Engineer: The target is a metal-binding protein from Bacteroidota, possibly a single domain of it. Its site spans helix, strand and loop, and the binder is a 66-residue miniprotein.

Target sequence: MQKQKKLYTETDLKMMRAAEDSLLMGKNRVEELKLFAQKQGVKRIGIAHCIGMTREALQLKDRLSDQFDVYTVDCKYGKVPAAVMLDDESERGTSCNPAGQADFLAQQQTELNISFGLCVGHDIVFNMKSKAPTTTLVVKDREHKNNPYQEFIN

Starting binder: GKLRNRDPIDDFVKDDEIYLSIYLSFVDEDGEPTDDMIDYAYARGLSPDDVEFDEDRVARLKRKFQ

A model of the two together, with the target as the first chain:
């Protein structure tokens, strides 16, 4: 057996096959994601999103709902005060709660989770706490209107 | 286009709990835009003044979920 292939479990290799079969020339990432999830036998998809992208998260949910049961959760879930989250009485407002988003989606028994518009660090916490395979579709980038690839295009 | 840009949140969010959650995230206790609202507007080429909530709906929902 080739040394590098030994890094993969059987579950990982099924994903590699599905990923290869889901490459669609001239299609977008949403369409490839739908095909990947279908080939993986996914029924329940979670979307952890920034509250400021609620409109776009609901659009994504609508696009997926023809084939999947879709669960969304915004970053203000649990309404945790920032002062409490950060142990700092000077902090105002409600904290983002990426671990709470992960816990909510686990309670919904989602089989694939989509990270959608989370800030740097919050997306890392979500990824570490998610109980299902996680893919990122959109990230927060204030300068480039959530399109960080723009930083590298002169 | 129109006389002004408008982004009525009511048109896009039908779920009452989600709608109120967005409002409470976007508007502080003094009625001023938060950083969440500013970020939302900037990402869309809007100002915070272009983002609209239905005040009657907000008032009803605050009473309902108080």
């Amino acid at each position: 057996m080739q040394k590098q292939k030994k890094l993969y479990t059987e579950t990982d290799l099924k994903m590699m096959r599905a990923a290869e079969d889901s490459l669609l020339m001239g299609k977008n990432r949403v369409e490839e994601l739908k095909l990947f999830a279908q080939k993986q036998g996914v029924k329940r998809i979670g979307i952890a999103h920034c509250i400021g992208m609620t409109r776009e998260a609901l659009q994504l949910k609508d696009r997926l709902s023809d084939q999947f049961d879709v669960y969304t959760v915004d970053c203000k879930y649990g309404k945790v005060p920032a002062a409490v989250m950060l142990d700092d009485e000077s902090e105002r407002g409600t904290s983002c709660n990426p671990a709470g988003q992960a816990d909510f989606l686990a309670q919904q028994q989602t089989e694939l989770n989509i990270s959608f518009g989370l800030c740097v660090g919050h997306d890392i916490v979500f990824n570490m706490k998610s109980k299902a395979p996680t893919t990122t579709l959109v990230v927060k980038d204030r300068e480039h209107k959530n399109n960080p690839y723009q930083e590298f295009i002169n | 286009g129109k006389l002004r840009n408008r982004d009525p949140i009511d048109d896009f969010v039908k779920d009452d709990e989600i709608y109120l959650s967005i409002y409470l995230s976007f508007v502080d206790e003094d009625g001023e835009p938060t950083d969440d609202m500013i970020d939302y507007a900037y990402a869309r080429g809007l100002s915070p003044d272009d983002v609209e909530f239905d005040e009657d709906r907000v008032a009803r929902l605050k009473r309902k979920f108080q």

How do they meet?

Analyst: All the structures and binding effects here are computed, not measured in a laboratory. On the binder's first helix, Ile22 rests against target Ile51 and Thr54, Ser25 against target Ile51, and Phe26 against target Gly52. From a binder loop, Asp7 forms a salt bridge with target Arg55, while Phe12 leans on that arginine.

On the binder's second helix, Asp36 pairs with target Lys76, and Asp39 with target Arg142. Binder Tyr40 covers target Gly52 and hydrogen-bonds to Arg55. Binder Arg44 bonds to the target's Gly52 backbone and pairs with Glu56, but lies near the like charge of Arg55.

Engineer: That design is the incumbent until a mutant beats it. How would binding shift with valine in place of Phe12, threonine in place of Ile18 and lysine in place of Arg44?

Analyst: It would likely weaken. No reliable bound arrangement emerges, so the new contacts are unknown. The swaps alter residues that meet target Arg55, Thr54 and Glu56, and none can be blamed individually.

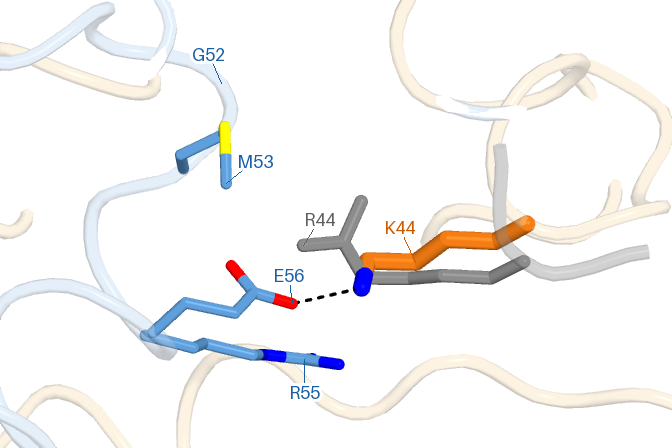
Lysine in place of Arg44 near target Gly52, Arg55 and Glu56, with the old side chain gray, the new one orange and target residues blue. Here and below, any dashes link polar atoms that lie close in one sampled model; the description keeps to bonds found in a majority of the models.

Engineer: Can a mutant with phenylalanine in place of Ile22, glutamate in place of Tyr42 and serine in place of Ala43 out-bind the incumbent?

Analyst: No, it is predicted to fall short, and its placement is uncertain. Binder Tyr42 and Ala43 only graze the target, whereas Ile22 sits against target Ile51 and Thr54. A rigid ring may fit poorly there, though that swap isn't isolated.

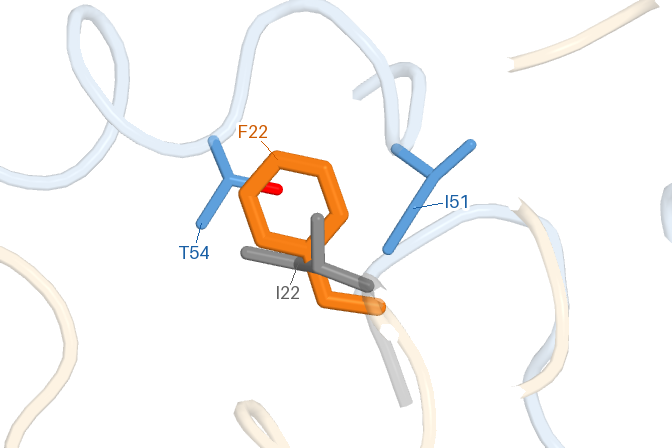
Phenylalanine in place of Ile22, beside target Ile51 and Thr54.

Engineer: Is the mutant with glutamate in place of Leu24 and glutamate in place of Asp39 a stronger binder?

Analyst: Yes, it is predicted to be stronger, and both swaps carry forward. Binder Leu24 has no lasting partner, but Glu24 forms a salt bridge with target Lys79. Glu39 keeps the packing and pairing with target Arg142. Binder Ser21 gains a hydrogen bond to target Asp74, while Phe26 loosens from target Gly52 and Tyr40 loses its bond to target Arg55. The added charge pair plausibly helps, but the swaps' effects can't be separated.

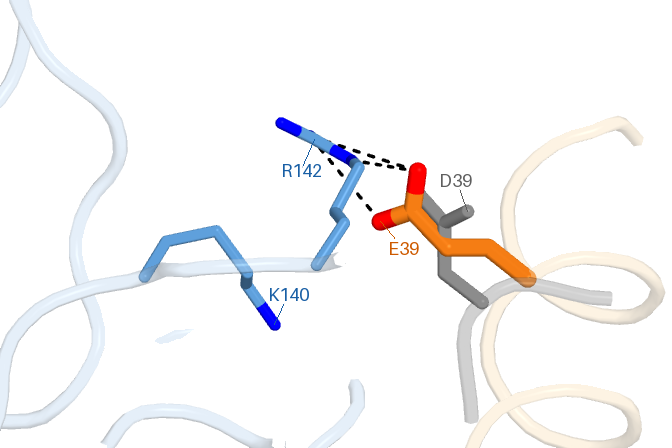
Glutamate in place of Asp39, beside target Lys140 and Arg142.

Engineer: What would happen to binding with glutamate in place of Ile18 and leucine in place of Met37?

Analyst: It would likely weaken sharply, with no convincing complex. Binder Ile18 brushes target Thr54, Leu58 and Thr72, while Met37 has no regular contact. A charge may be unwelcome beside those uncharged residues, though the other swap could matter too.

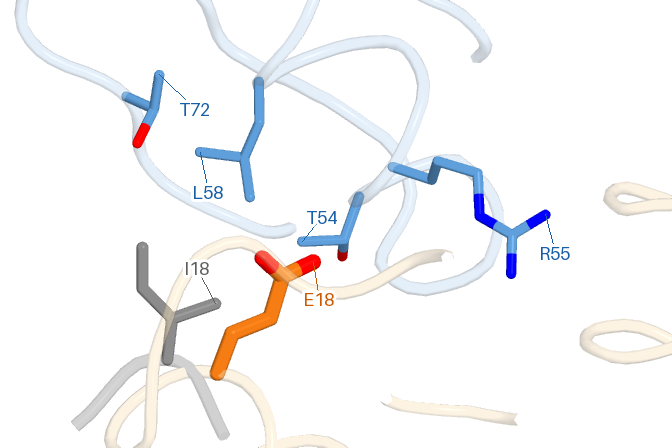
Glutamate in place of Ile18, laid onto the earlier design's pose, near target Thr54, Leu58 and Thr72.

Engineer: Can tyrosine in place of Ser21, with leucine in place of Phe26, beat the incumbent?

Analyst: No, the prediction falls far short and gives no dependable placement. Binder Ser21 hydrogen-bonds to target Asp74, and Phe26 skims target Gly52. Tyrosine holds its hydroxyl much farther out than serine, so it may fail to preserve that bond, but its share of the loss is unknown.

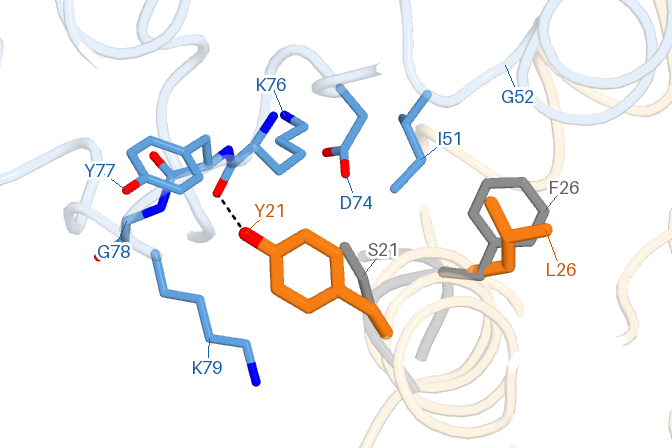
Tyrosine in place of Ser21 and leucine in place of Phe26, near target Ile51, Gly52 and Asp74.

Engineer: Does serine in place of Ile22 make a stronger binder?

Analyst: No, it is modelled as weaker. Isoleucine nestles against target Ile51 and Thr54, which serine hardly reaches. Binder Asp36 picks up contact with target Ile51, but apparently that doesn't make up for the missing nonpolar bulk.

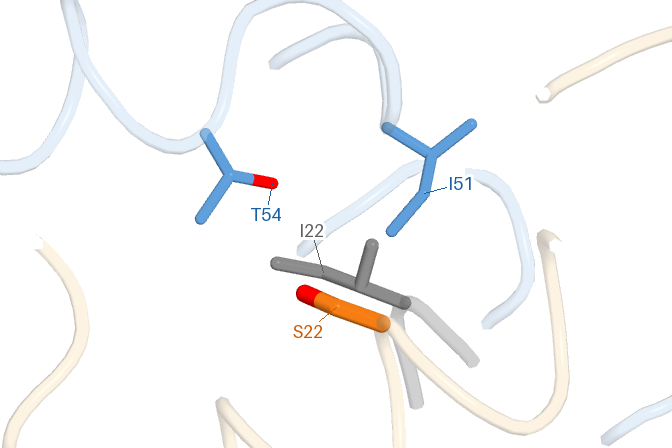
Serine in place of Ile22, beside target Ile51 and Thr54.

Engineer: How would binding respond to valine in place of Ile18, leucine in place of Phe26 and lysine in place of Glu39?

Analyst: It would probably drop steeply, and the mutant can't be positioned with confidence. Binder Ile18 and Phe26 touch the target lightly, but Glu39 pairs with target Arg142. Reversing that charge could turn attraction into repulsion, a plausible but unisolated cause.

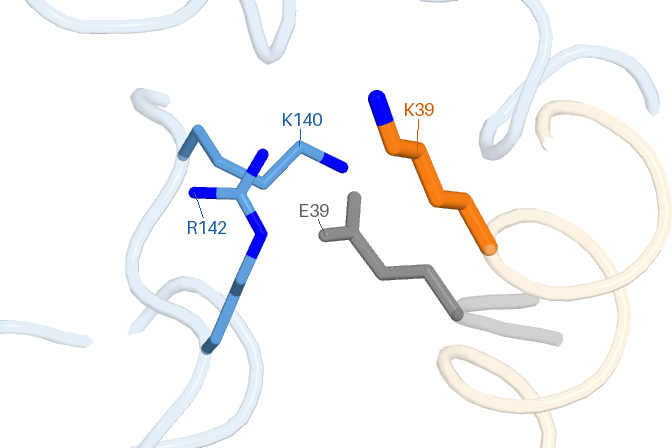
Lysine in place of Glu39, beside target Lys140 and Arg142.

Engineer: Can the mutant with valine in place of Asp7 out-bind the incumbent?

Analyst: No, it is expected to fall far short, with no trustworthy bound structure. Valine cannot form aspartate's salt bridge to target Arg55. Since this is the only swap, the result suggests that the loop's acid is an important anchor.

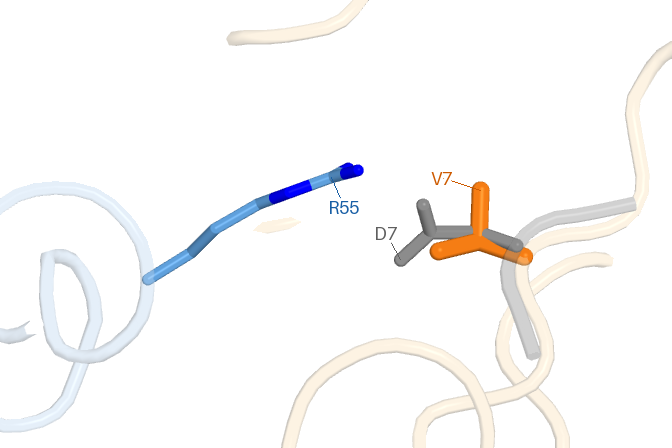
Valine in place of Asp7, beside target Arg55.

Engineer: Is the binder stronger with methionine in place of Ile22?

Analyst: Yes, stronger in the prediction, so Met22 joins the incumbent. It lies against target Ile51 and Thr54 just as isoleucine does, so the contacts alone don't explain the gain. Its flexible, unbranched chain may settle more comfortably on that surface.

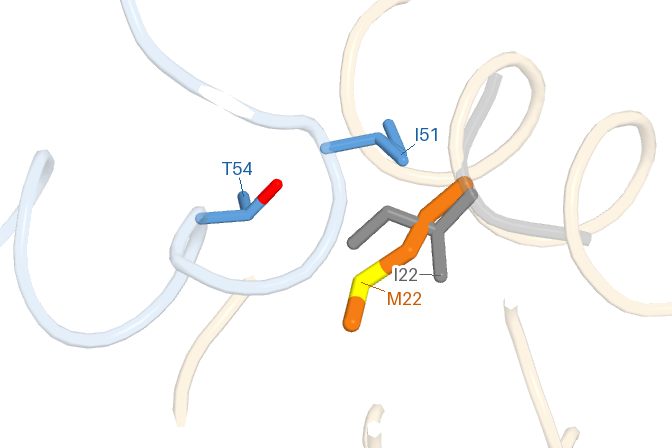
Methionine in place of Ile22, beside target Ile51 and Thr54.

Engineer: How would binding shift if the binder took on tyrosine in place of Ser25?

Analyst: It would likely weaken greatly. Tyrosine keeps serine's contact with target Ile51 and adds Gly52, but the binder moves. Its Ser21 parts from target Asp74, its Glu24 from target Lys79, and its Asp36 trades target Lys76 for Arg142. The ring seems too large to fit without displacing the surrounding polar pairs.

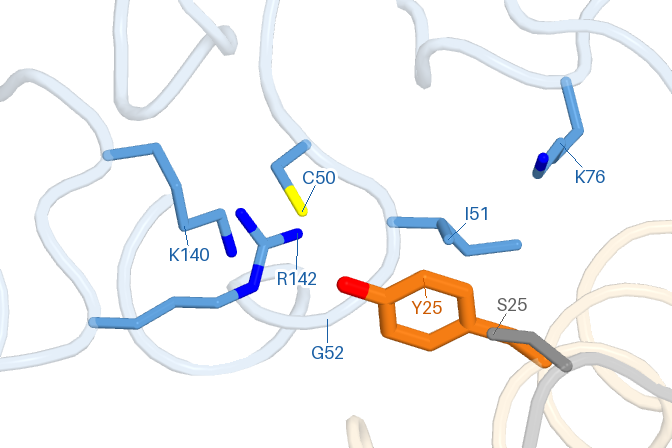
Tyrosine in place of Ser25, with the old binder laid onto the new pose, near target Ile51, Gly52, Lys76 and Arg142.

Engineer: Can methionine in place of Val13, aspartate in place of Glu24 and valine in place of Glu39 together outdo the incumbent?

Analyst: No, predicted binding falls far short. Binder residue 13 moves from target Leu58 to Thr54. Asp24 loses hold of target Lys79, and Val39 touches target Arg142 without a salt bridge. Binder Ser21 also loses target Asp74. Binder Phe26 regains target Gly52 and binder Glu29 pairs with target Arg92, but those gains apparently don't compensate.

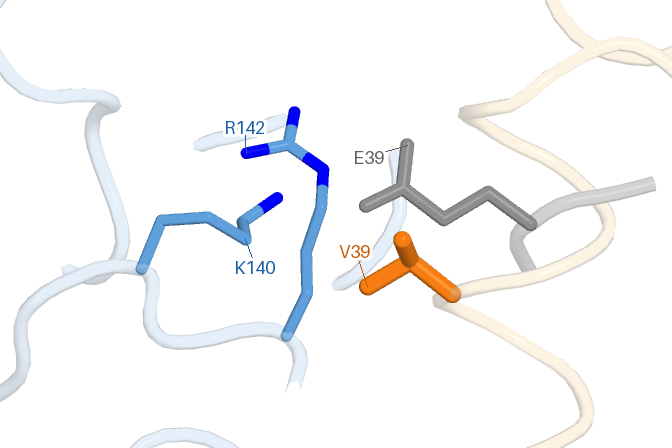
Valine in place of Glu39, beside target Lys140 and Arg142.

Engineer: Is the mutant with aspartate in place of Phe12 a stronger binder?

Analyst: No, it is computed to be weaker. Aspartate stays against target Arg55 and even adds a salt bridge, so the contacts don't account for the loss. Perhaps a broad aromatic face suits this arginine better, given that binder Asp7 already supplies a countercharge.

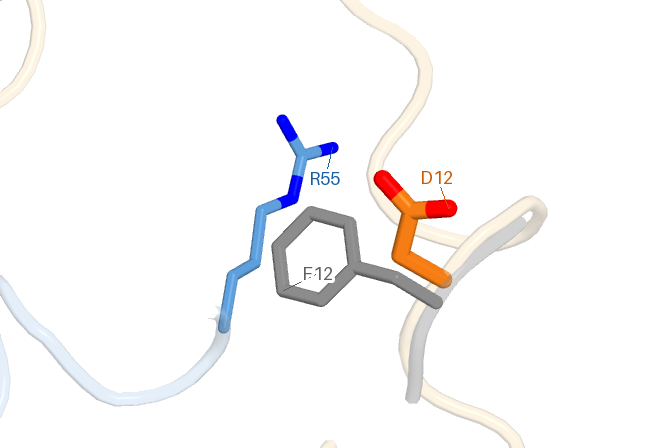
Aspartate in place of Phe12, beside target Arg55.

Engineer: What would glutamate in place of Phe12, tryptophan in place of Asp36 and glutamine in place of Tyr40 do to binding?

Analyst: They would probably weaken it severely, leaving no credible arrangement. In the incumbent, Phe12 leans on target Arg55, Asp36 meets target Ile51 and Lys76, and Tyr40 covers target Gly52 and again bonds to Arg55. With these rings and the acid removed together, the cause can't be narrowed down.

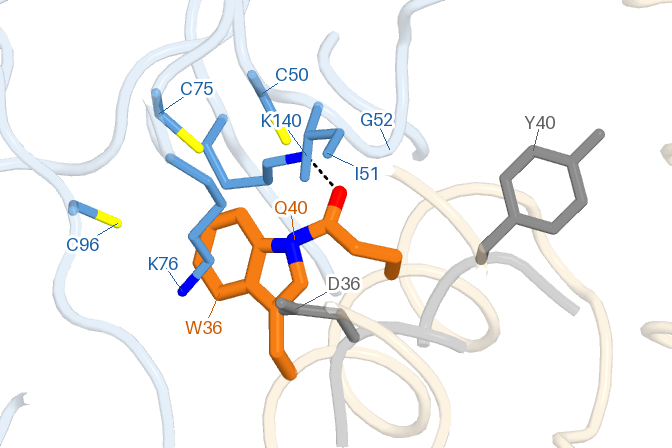
Tryptophan in place of Asp36 and glutamine in place of Tyr40, near target Ile51, Gly52 and Lys76.

Engineer: Can threonine in place of Ser25 beat the incumbent?

Analyst: No, it falls short in the prediction. Threonine retains target Ile51 and adds contact with Lys76, while binder Arg44 no longer sits close to target Arg55. None of that explains a loss. The branched side chain may suit the helix or the available space less well.

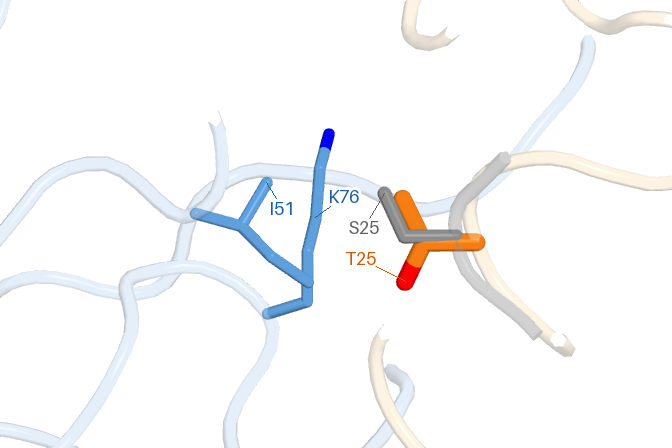
Threonine in place of Ser25, beside target Ile51 and Lys76.

Engineer: Does aspartate in place of Ile18 give a stronger binder?

Analyst: No, a weaker one is predicted. Isoleucine's light touch on target Thr54, Leu58 and Thr72 gives way to a negative charge near target Asp74. Repulsion is the likely reason: even a site rich in basic residues has places that disfavor acids.

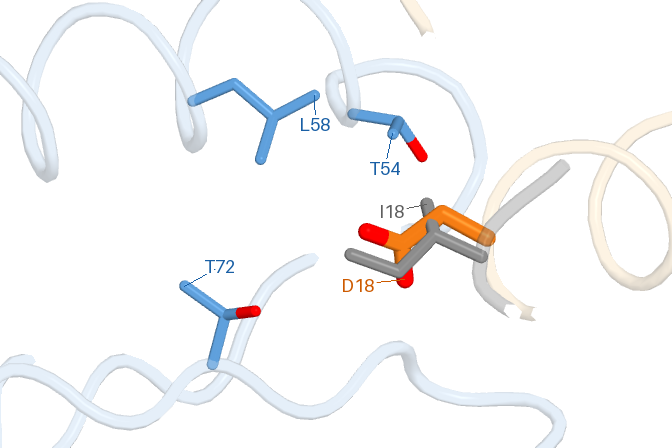
Aspartate in place of Ile18, near target Thr54, Leu58 and Thr72.

Engineer: How would binding change with leucine in place of Met22, aspartate in place of Glu39 and glutamate in place of the binder's Asp56?

Analyst: It would likely become much weaker. Leu22 keeps target Ile51 but loses Thr54. Asp39 still pairs with target Arg142, and binder residue 56, on the third helix, has no steady partner either way. The lost packing may contribute, but these modest changes don't fully explain so large a drop.

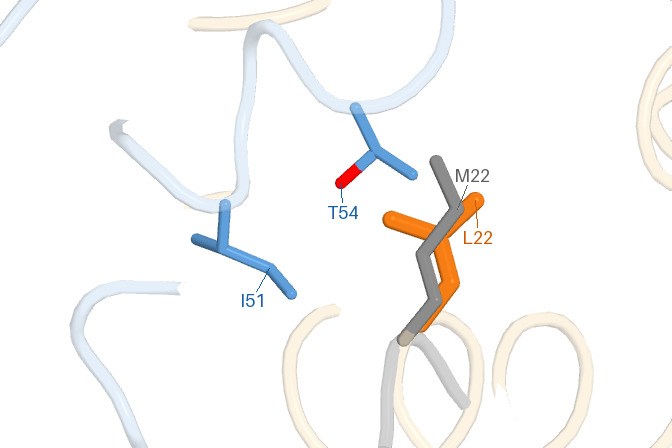
Leucine in place of Met22, beside target Ile51 and Thr54.

Engineer: Can a mutant with histidine in place of Arg44, aspartate in place of Gly45 and leucine in place of Lys62 out-bind the incumbent?

Analyst: Yes, it is predicted to, and all these swaps are kept. His44 hydrogen-bonds to target Glu56, giving up arginine's salt bridge and backbone bond but also its like-charge encounter with target Arg55. Asp45 pairs with target Lys145, where glycine has no partner. Binder residue 62 makes no lasting contact before or after. Reduced repulsion and the new pair may both help.

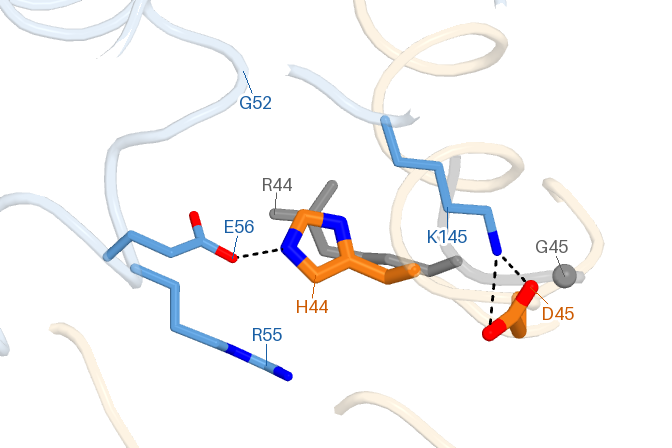
Histidine in place of Arg44 and aspartate in place of Gly45, near target Arg55, Glu56 and Lys145.

Engineer: Is the binder stronger with aspartate in place of Glu24, glutamine in place of Asp36 and asparagine in place of His44?

Analyst: No, it is modelled as far weaker. Asp24 does keep the bridge to target Lys79 here. Gln36 stays against target Ile51 but loses the pairing with Lys76, and Asn44 only grazes target Glu56. Either lost polar contact could contribute.

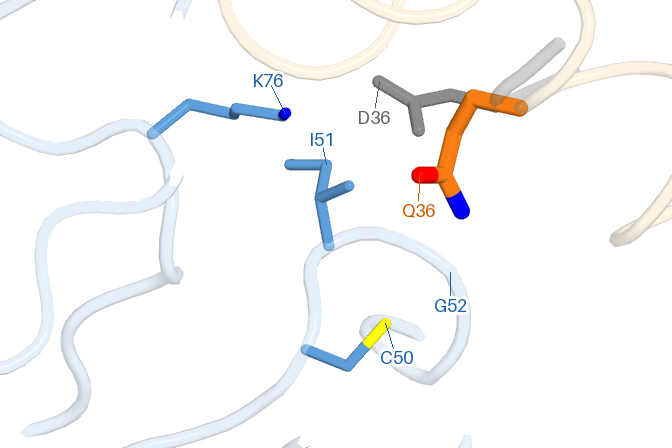
Glutamine in place of Asp36, beside target Ile51 and Lys76.

Engineer: How would binding shift with valine in place of Met22 and histidine in place of Asp36?

Analyst: It would likely weaken a great deal, and no reliable complex appears. In the incumbent, Met22 rests on target Thr54, while Asp36 meets target Ile51 and pairs with Lys76. Valine's shorter reach and the missing negative charge are both possible causes.

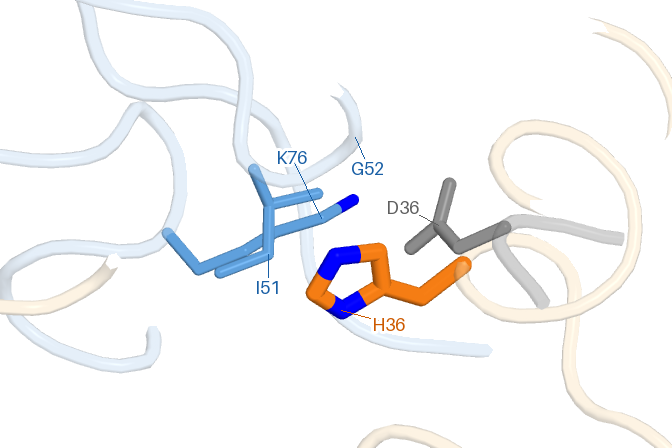
Histidine in place of Asp36, laid onto the earlier design's pose, near target Ile51, Gly52 and Lys76.

Engineer: Which design comes out best overall?

Analyst: The one carrying Met22, Glu24, Glu39, His44, Asp45 and Leu62. Its predicted binding is far better than the starting design's, and its interface is modelled with confidence.

Final binder: GKLRNRDPIDDFVKDDEIYLSMYESFVDEDGEPTDDMIEYAYAHDLSPDDVEFDEDRVARLLRKFQ

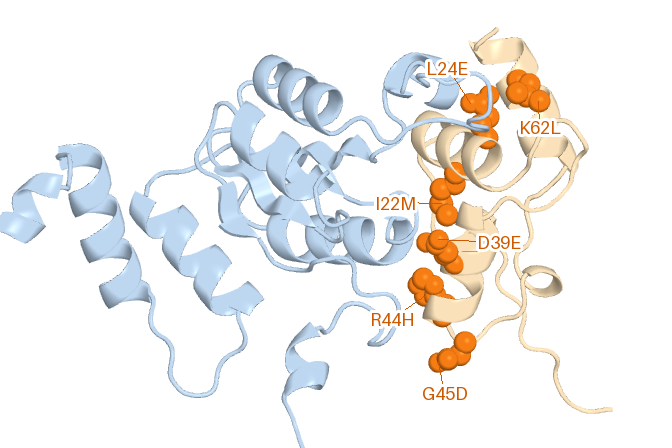
The whole final complex, with the target pale blue, the binder pale orange and side chains that differ from the start as orange spheres.

Engineer: So what does this target want from a binder?

Analyst: The predictions favor acids facing its basic residues: binder Asp7, Glu24, Asp36, Glu39 and Asp45 meet target Arg55, Lys79, Lys76, Arg142 and Lys145, respectively. Of these, only Asp7 is tested alone. Beside target Ile51 and Thr54, they favor flexible, nonpolar methionine at binder position 22 and a small serine at 25. Against target Arg55, aromatic Phe12 does better than another acid. The favored design also has hydrogen bonds from binder Ser21, Tyr40 and His44 to target Asp74, Arg55 and Glu56, though those positions change only alongside others.

The predictions argue against removing the binder's acid at 7, shrinking 22 to serine, enlarging 25, or putting an acid at 18, near target Asp74. More tentatively, they disfavor giving up the negative charge at binder position 36 or 39.